The target is a glyoxalase/bleomycin resistance/extradiol dioxygenase family protein from Alphaproteobacteria.

Target sequence: MSWSQATPELPVRDVRGAQEHYRDQLGFGIAWHNEAERIGAVRREECILFLREVDDGRPPANVWIFVEDVDAVHRDAAQRGADIEEDPADKPWGLRQFTVRDAYGNRLNIHHDL

Starting minibinder: GRKVETEEDADELMQELVKKSPDELLEIIEEYGDDEDELIEKLNELAEKHGYSGDAFEQVKEVAEENGDEFSAEDLKSYYNFLRSQ

Backbone model:
């Protein structure tokens, strides 16, 4: 039995707006949208994120996403105008990583092994 | 047969297939997902059994593209899994 990659649920204020934000600033494709359940999905290659509309002060999510080339992903995100919270750096825990924040306060820690 | 003209129509079709033919729908997505033309053809056959037009999934794809959404086996499977969990 093998486990597969988790699909996190990120709180947002507006699903369609969040999907466009992820497409435009982080290069995701818009996967699907369900208006009745107030949720949608974005995907980039094998990375799938759910975007759940919430009206309250639910704390933002903090997720770690493996990518093959951290520096390439960072250059693309920066070129698109994403909010780079931490520039790429080699971490003492053995990863090369940068952190981007979405428009809703969620943090994506983009990383690969050294 | 019923047509798919809006995002709501496409969602209703997916919900009906997940509710009434979940195993066949998943088998089609998994078996034909590497060939989009064949995937659409098999999905159309399934949708037609449920009263939709024989080109229903061409219409689903057209609606997705008009809204800037992806159309792929991966995204269909992701949505299938979400709907099954409801």
């Amino acid at each position: 039995m093998s486990w597969s990659q988790a699909t996190p649920e990120l709180p947002v204020r507006d699903v369609r707006g969040a999907q466009e934000h992820y497409r435009d600033q982080l290069g995701f494709g818009i996967a699907w949208h369900n208006e009745a359940e107030r949720i949608g999905a974005v995907r980039r290659e094998e990375c799938i994120l759910f975007l759940r509309e919430v009206d309250d002060g639910r704390p933002p999510a903090n997720v770690w996403i493996f990518v093959e080339d951290v520096d390439a992903v960072h250059r693309d995100a920066a070129q698109r105008g994403a909010d780079i919270e931490e520039d790429p750096a080699d971490k003492p825990w053995g990863l090369r990583q940068f952190t981007v924040r979405d428009a809703y306060g969620n943090r994506l820690n983009i990383h690969h092994d050294l | 047969g019923r047509k798919v003209e809006t995002e709501e129509d496409a969602d209703e079709l997916m919900q009906e297939l997940v509710k009434k033919s979940p195993d066949e729908l998943l088998e089609i997505i998994e078996e034909y997902g590497d060939d989009e033309d064949e995937l659409i053809e098999k999905l159309n056959e399934l949708a037609e059994k449920h009263g939709y037009s024989g080109d229903a999934f061409e219409q689903v794809k057209e609606v997705a593209e008009e809204n800037g959404d992806e159309f792929s086996a991966e995204d269909l499977k992701s949505y299938y899994n979400f709907l099954r969990s409801q």

All structures here are predictions, and each effect on binding is judged from a computed interface rather than measured.

## Mutant 1: positions 7 and 79

We change the binder from E to T at position 7 and from Y to L at position 79. Computed binding goes down relative to the starting design, our first reference. E7, in helix 1, forms a salt bridge with target R16, whereas T7 makes no steady contact. Y79, in helix 5, packs against target W32 and N34 and hydrogen-bonds to N34, while leucine keeps only W32. Nearby, binder E70 trades packing on target I30 for a salt bridge with R43. Either change could be responsible, and we keep neither.

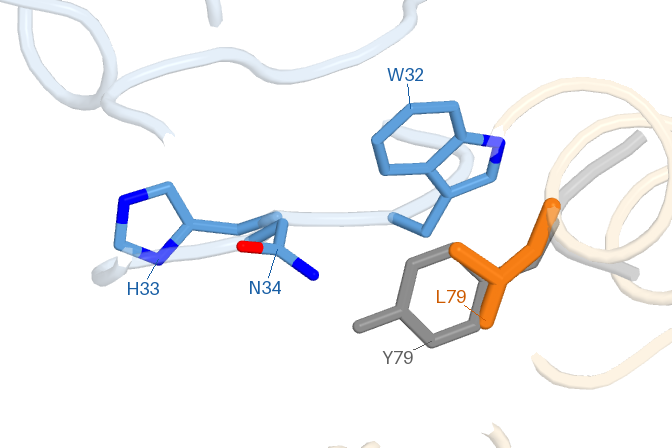
Y to L at position 79 beside target W32, H33 and N34, with the old side chain gray, the new one orange and target residues blue. The close-ups each come from a single predicted structure, whose polar contacts are dashed; the text follows the consensus of the predictions, so the two can differ.

## Mutant 2: position 83

Next comes L to N at position 83, in helix 5, and computed binding falls sharply. L83 only grazes target N34, yet with asparagine the complex has no reliable predicted arrangement. So slight a contact hardly explains this. Perhaps the leucine supports the binder's own fold or holds the helix in place.

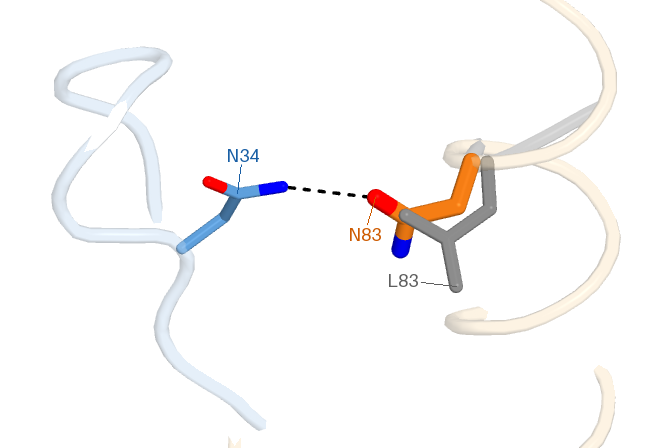
L to N at position 83, near target N34.

## Mutant 3: position 75

With D to T at position 75, also in helix 5, computed binding goes down. The aspartate rests against target A31 and forms a salt bridge with R43. Threonine keeps only A31, and binder S72 loses its hydrogen bond to R43 as well. Binder E70 again leaves target I30 packing for an R43 salt bridge, apparently without compensating. Threonine may be too short to engage the arginine.

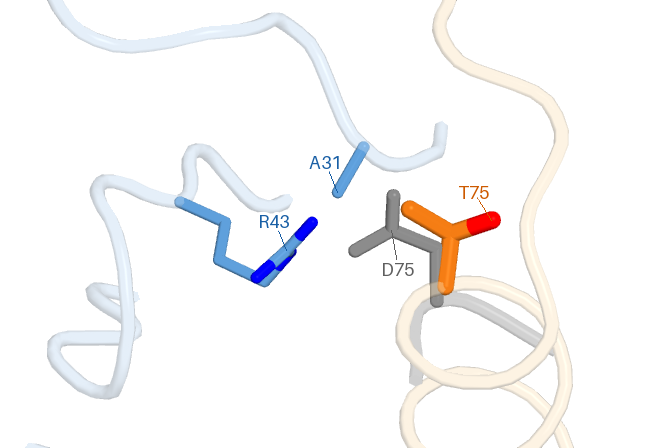
D to T at position 75, with target A31 and R43.

## Mutant 4: positions 25 and 69

Here we pair L to M at position 25 with D to M at position 69. Computed binding goes up, and both changes enter the reference. Position 25, in helix 2, has no steady target contact either way. In a binder loop, D69 packs on target I30 and forms a salt bridge with R16. Methionine gives up that bridge but lies against both I30 and W32, nonpolar surfaces suited to its flexible, greasy chain. Binder E70 makes the same trade as before. Position 69 is the likelier source of the gain, though the pair does not isolate it.

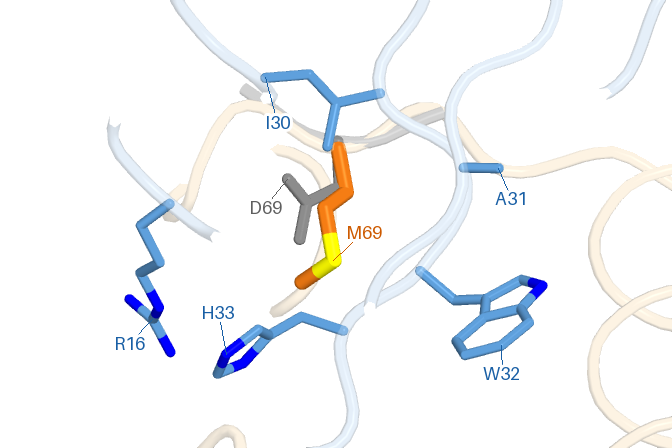
D to M at position 69, among target R16, I30, A31, W32 and H33.

## Mutant 5: position 75

Changing D to N at position 75 raises computed binding, and this mutant becomes the reference. Asparagine still packs on target A31, and a hydrogen bond replaces the salt bridge to R43. Binder E70 also loses its bridge to R43. Why would fewer charge pairs help? Possibly a neutral amide, similar in shape to aspartate, costs less to pull out of water while still engaging the arginine.

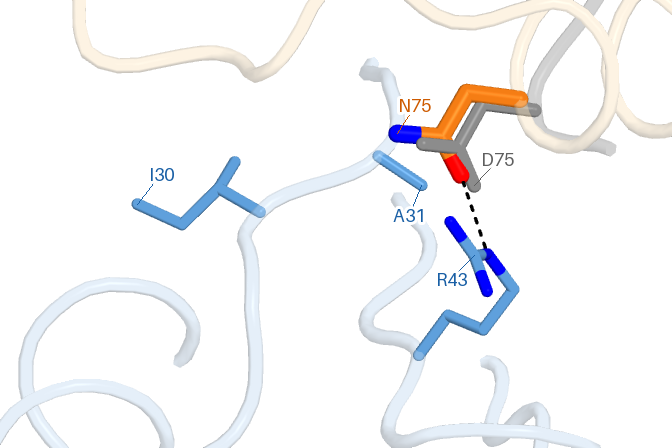
D to N at position 75, with target I30, A31 and R43.

## Mutant 6: position 19

K to Q at position 19 leaves computed binding about the same. Neither side chain at this helix 1 site makes steady contact with the target, which probably explains why the charge matters little. The reference keeps lysine.

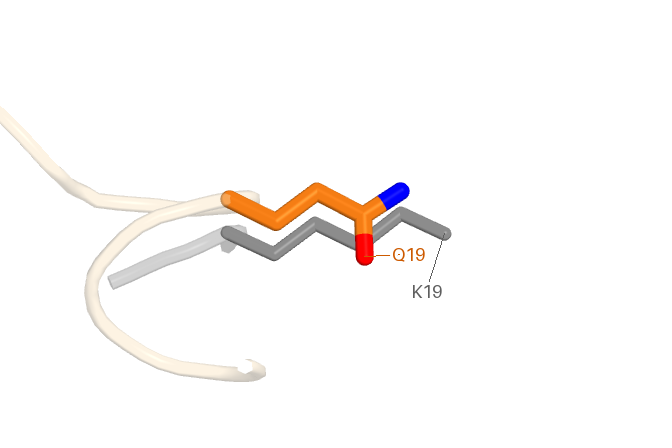
K to Q at position 19, with no target residue close enough to draw.

## Mutant 7: position 82

For F to Y at position 82, computed binding holds roughly level. F82, in helix 5, packs against target W32, N34, E37 and I39. Tyrosine keeps these except N34, and a backbone hydrogen bond appears between binder N67 and target R16. The shared aromatic ring seems to do the work, so we stay with phenylalanine.

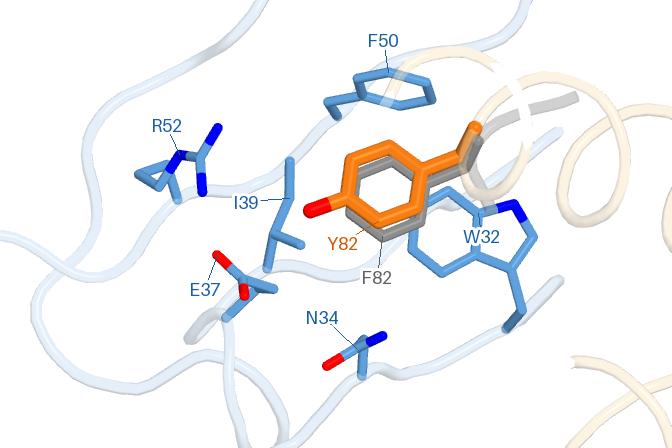
F to Y at position 82, surrounded by target W32, N34, E37, I39, F50 and R52.

## Mutant 8: positions 69 and 70

Now we make M to R at position 69 and E to R at position 70, and computed binding goes down steeply. In the current reference, M69 packs on target I30, W32 and H33. R69 loses H33 and brings a positive charge close to target R16. R70 preserves the backbone-to-backbone hydrogen bond with target I30 but loses the packing E70 has on G29. Repulsion from R16 is a plausible cause, though we cannot separate the two changes.

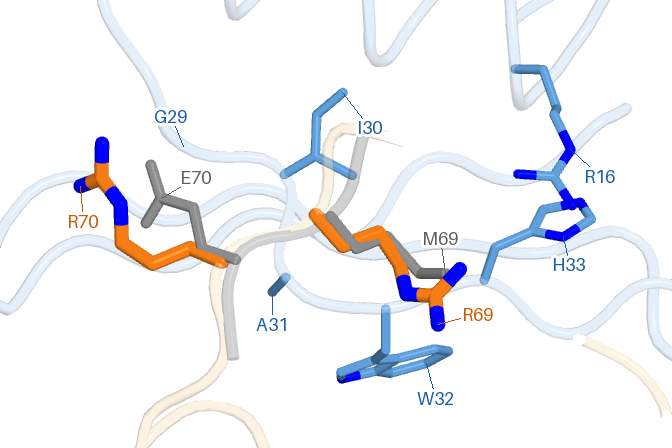
M to R at position 69 and E to R at position 70, facing target R16 and G29 through H33.

## Mutant 9: position 79

We try Y to L at position 79 alone, and computed binding goes down. Leucine again touches target W32 but loses both the packing and the hydrogen bond with N34. This change is therefore costly by itself and may well have contributed in the first mutant. Tyrosine seems to suit the site by offering both a broad ring and a polar tip.

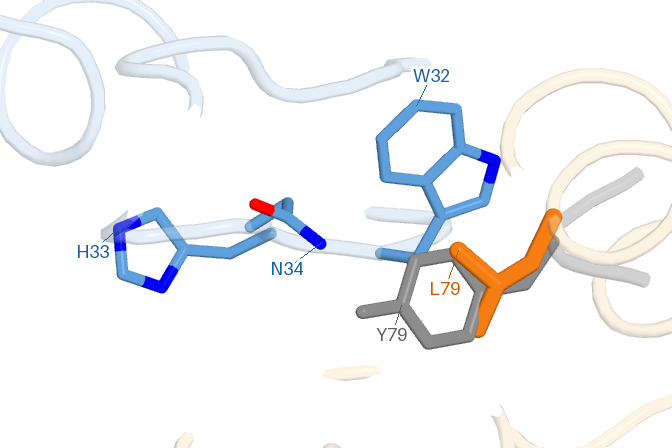
Y to L at position 79, beside target W32, H33 and N34.

## Mutant 10: position 75

N to H at position 75 lowers computed binding. Histidine retains the packing on target A31 and the hydrogen bond to R43, and even adds packing on R43. The contacts do not explain the loss, although the larger ring may fit less comfortably than an amide. Asparagine stays.

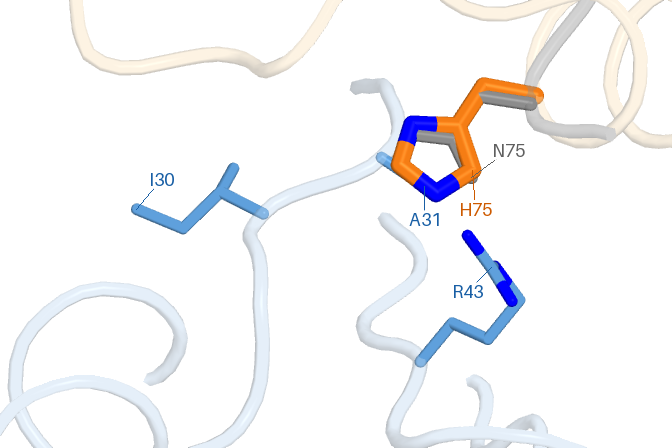
N to H at position 75, with target I30, A31 and R43.

## Mutant 11: position 7

After E to Q at position 7, computed binding is essentially unchanged. In the reference, E7 has a salt bridge with target R16 and a hydrogen bond to H33. Glutamine holds neither, while the backbone hydrogen bond from binder N67 to R16 reappears. The glutamate's contacts look dispensable, or perhaps replaceable, but the reference is not updated.

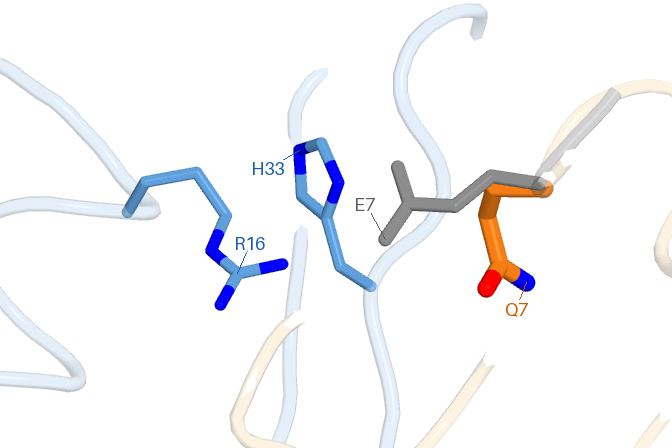
E to Q at position 7, opposite target R16 and H33.

## Mutant 12: position 7

With E to S at position 7, computed binding again stays about level, and we keep E7. The much shorter serine also makes no steady contact in place of those to target R16 and H33, and binder N67 again bonds to R16. Neither charge nor length seems essential here, which points further toward position 79 as the first mutant's main problem.

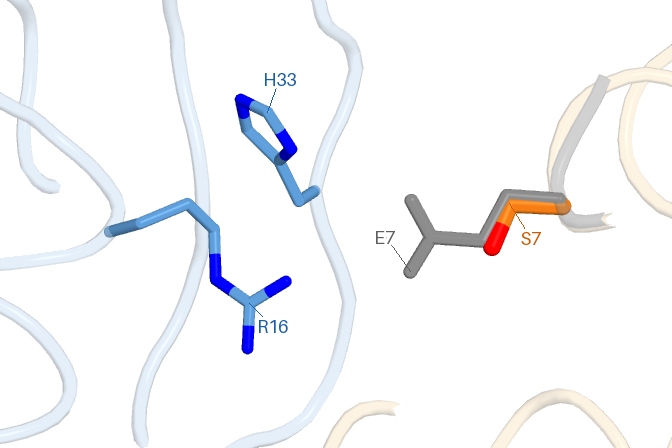
E to S at position 7, opposite target R16 and H33.

## Mutant 13: position 11

The change is D to N at position 11, in helix 1. Computed binding goes up, giving us a new reference. D11 merely brushes target N34, whereas N11 hydrogen-bonds to the backbone of target H33. An amide can donate a hydrogen bond, which a charged aspartate cannot, and that may explain the gain. The bond between binder N67 and target R16 appears too, but we have seen it in mutants with no benefit.

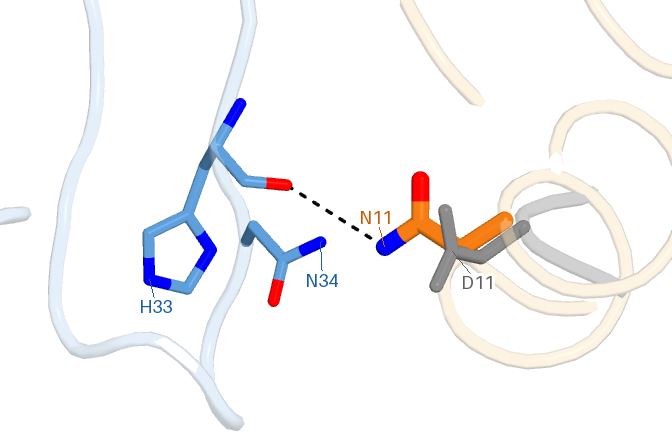
D to N at position 11, near target H33 and N34.

## Mutant 14: positions 69 and 72

We combine M to Y at position 69 with S to T at position 72, and computed binding declines. Tyrosine packs on target I30, W32 and H33, just as methionine does. In the same loop, S72 has only a marginal contact with target R43, and T72 has no steady one. Elsewhere, binder E7 and N11 both lose their hydrogen bonds to H33. The bulky ring might disturb that neighborhood, but threonine could share the blame.

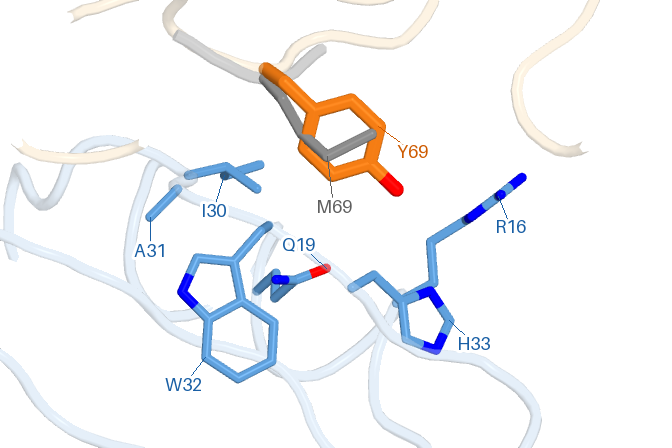
M to Y at position 69, among target R16, Q19, I30, A31, W32 and H33.

## Mutant 15: position 69

M to L at position 69 makes little difference to computed binding. Leucine loses the contact with target H33 but still covers I30 and W32, suggesting that this nonpolar packing is what counts. The reference keeps methionine.

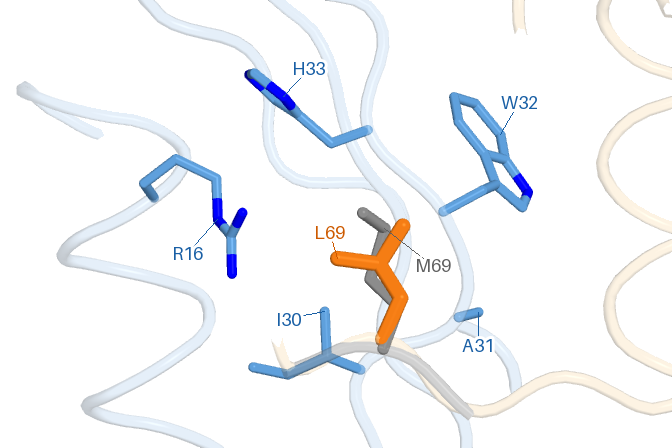
M to L at position 69, with target R16, I30, A31, W32 and H33.

## Mutant 16: position 85

Computed binding is about the same with S to R at position 85, near the end of helix 5. Neither serine nor the long, charged arginine finds a steady partner on the target, so serine remains.

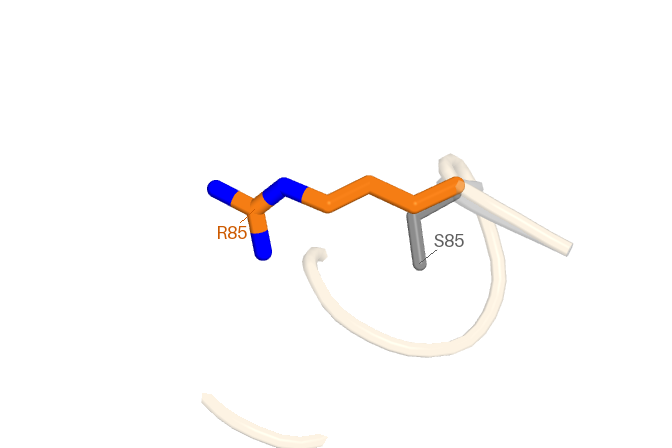
S to R at position 85, with no target residue near enough to show.

## Mutant 17: position 82

With F to T at position 82, computed binding drops a long way. Threonine touches only target W32, abandoning N34, E37 and I39. Since tyrosine is tolerated here, the likely requirement is a large ring that spans this patch.

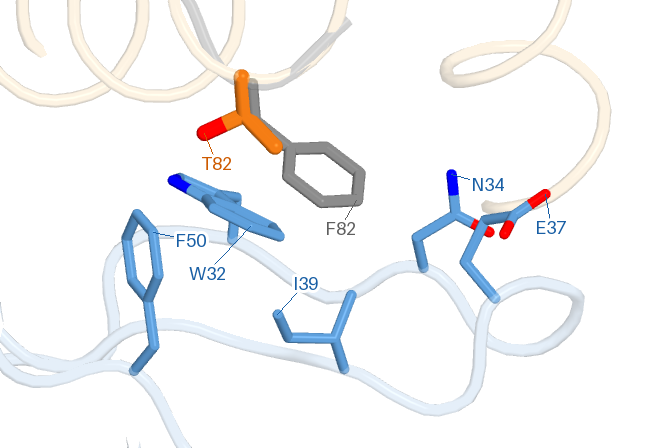
F to T at position 82, with target W32, N34, E37, I39 and F50.

## Mutant 18: positions 74 and 75

We change E to K at position 74 and N to A at position 75, and computed binding goes down. K74, in helix 5, keeps the glutamate's packing on target R43 and adds a salt bridge with E46. A75 still touches target A31 but cannot hydrogen-bond to R43. Binder E70 shifts its packing from target G29 to A31 and forms a bridge with R43. Losing the amide may outweigh these new contacts, though neither change is tested alone, and we keep neither.

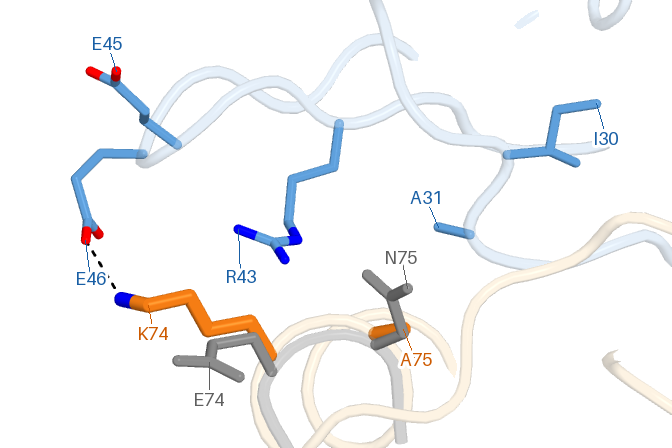
E to K at position 74 and N to A at position 75, with target I30, A31, R43, E45 and E46.

## What this target wants

The best design is mutant 13, which carries N11, M25, M69 and N75. Its predicted interface is confident, and its computed binding is far above that of the start.

Final sequence: GRKVETEEDANELMQELVKKSPDEMLEIIEEYGDDEDELIEKLNELAEKHGYSGDAFEQVKEVAEENGMEFSAENLKSYYNFLRSQ

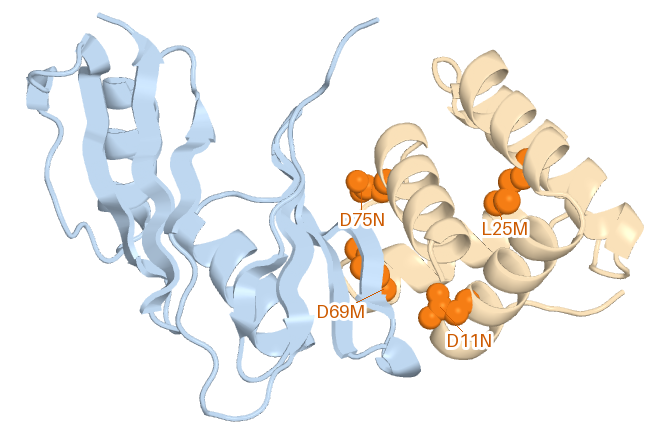
The final complex, with the target pale blue, the binder pale orange and side chains that differ from the start as orange spheres.

The predictions favor a binder that covers the target's strand residues from G29 to N34, especially W32. Helix 5 should offer an aromatic ring, F or Y, at position 82, and a tyrosine at 79 that packs on target W32 and bonds to N34. Binder S78 also hydrogen-bonds to W32, though it is never varied. In the loop, position 69 is best served by a medium-sized nonpolar side chain, M or L, against target I30 and W32, while the backbone of binder E70 pairs with I30.

At the polar sites, the predictions prefer asparagine to aspartate, both at binder position 75, facing target R43, and at 11, facing the H33 backbone. Salt bridges are a poor guide here, since several disappear without a computed penalty. Binder positions 7, 19 and 85 tolerate the single changes tried.

The predictions argue against a small side chain at binder position 82, leucine at 79, threonine or histidine at 75, and asparagine in place of L83. They also disfavor arginines at 69 and 70 together, beside target R16, and the paired changes Y69 with T72 and K74 with A75.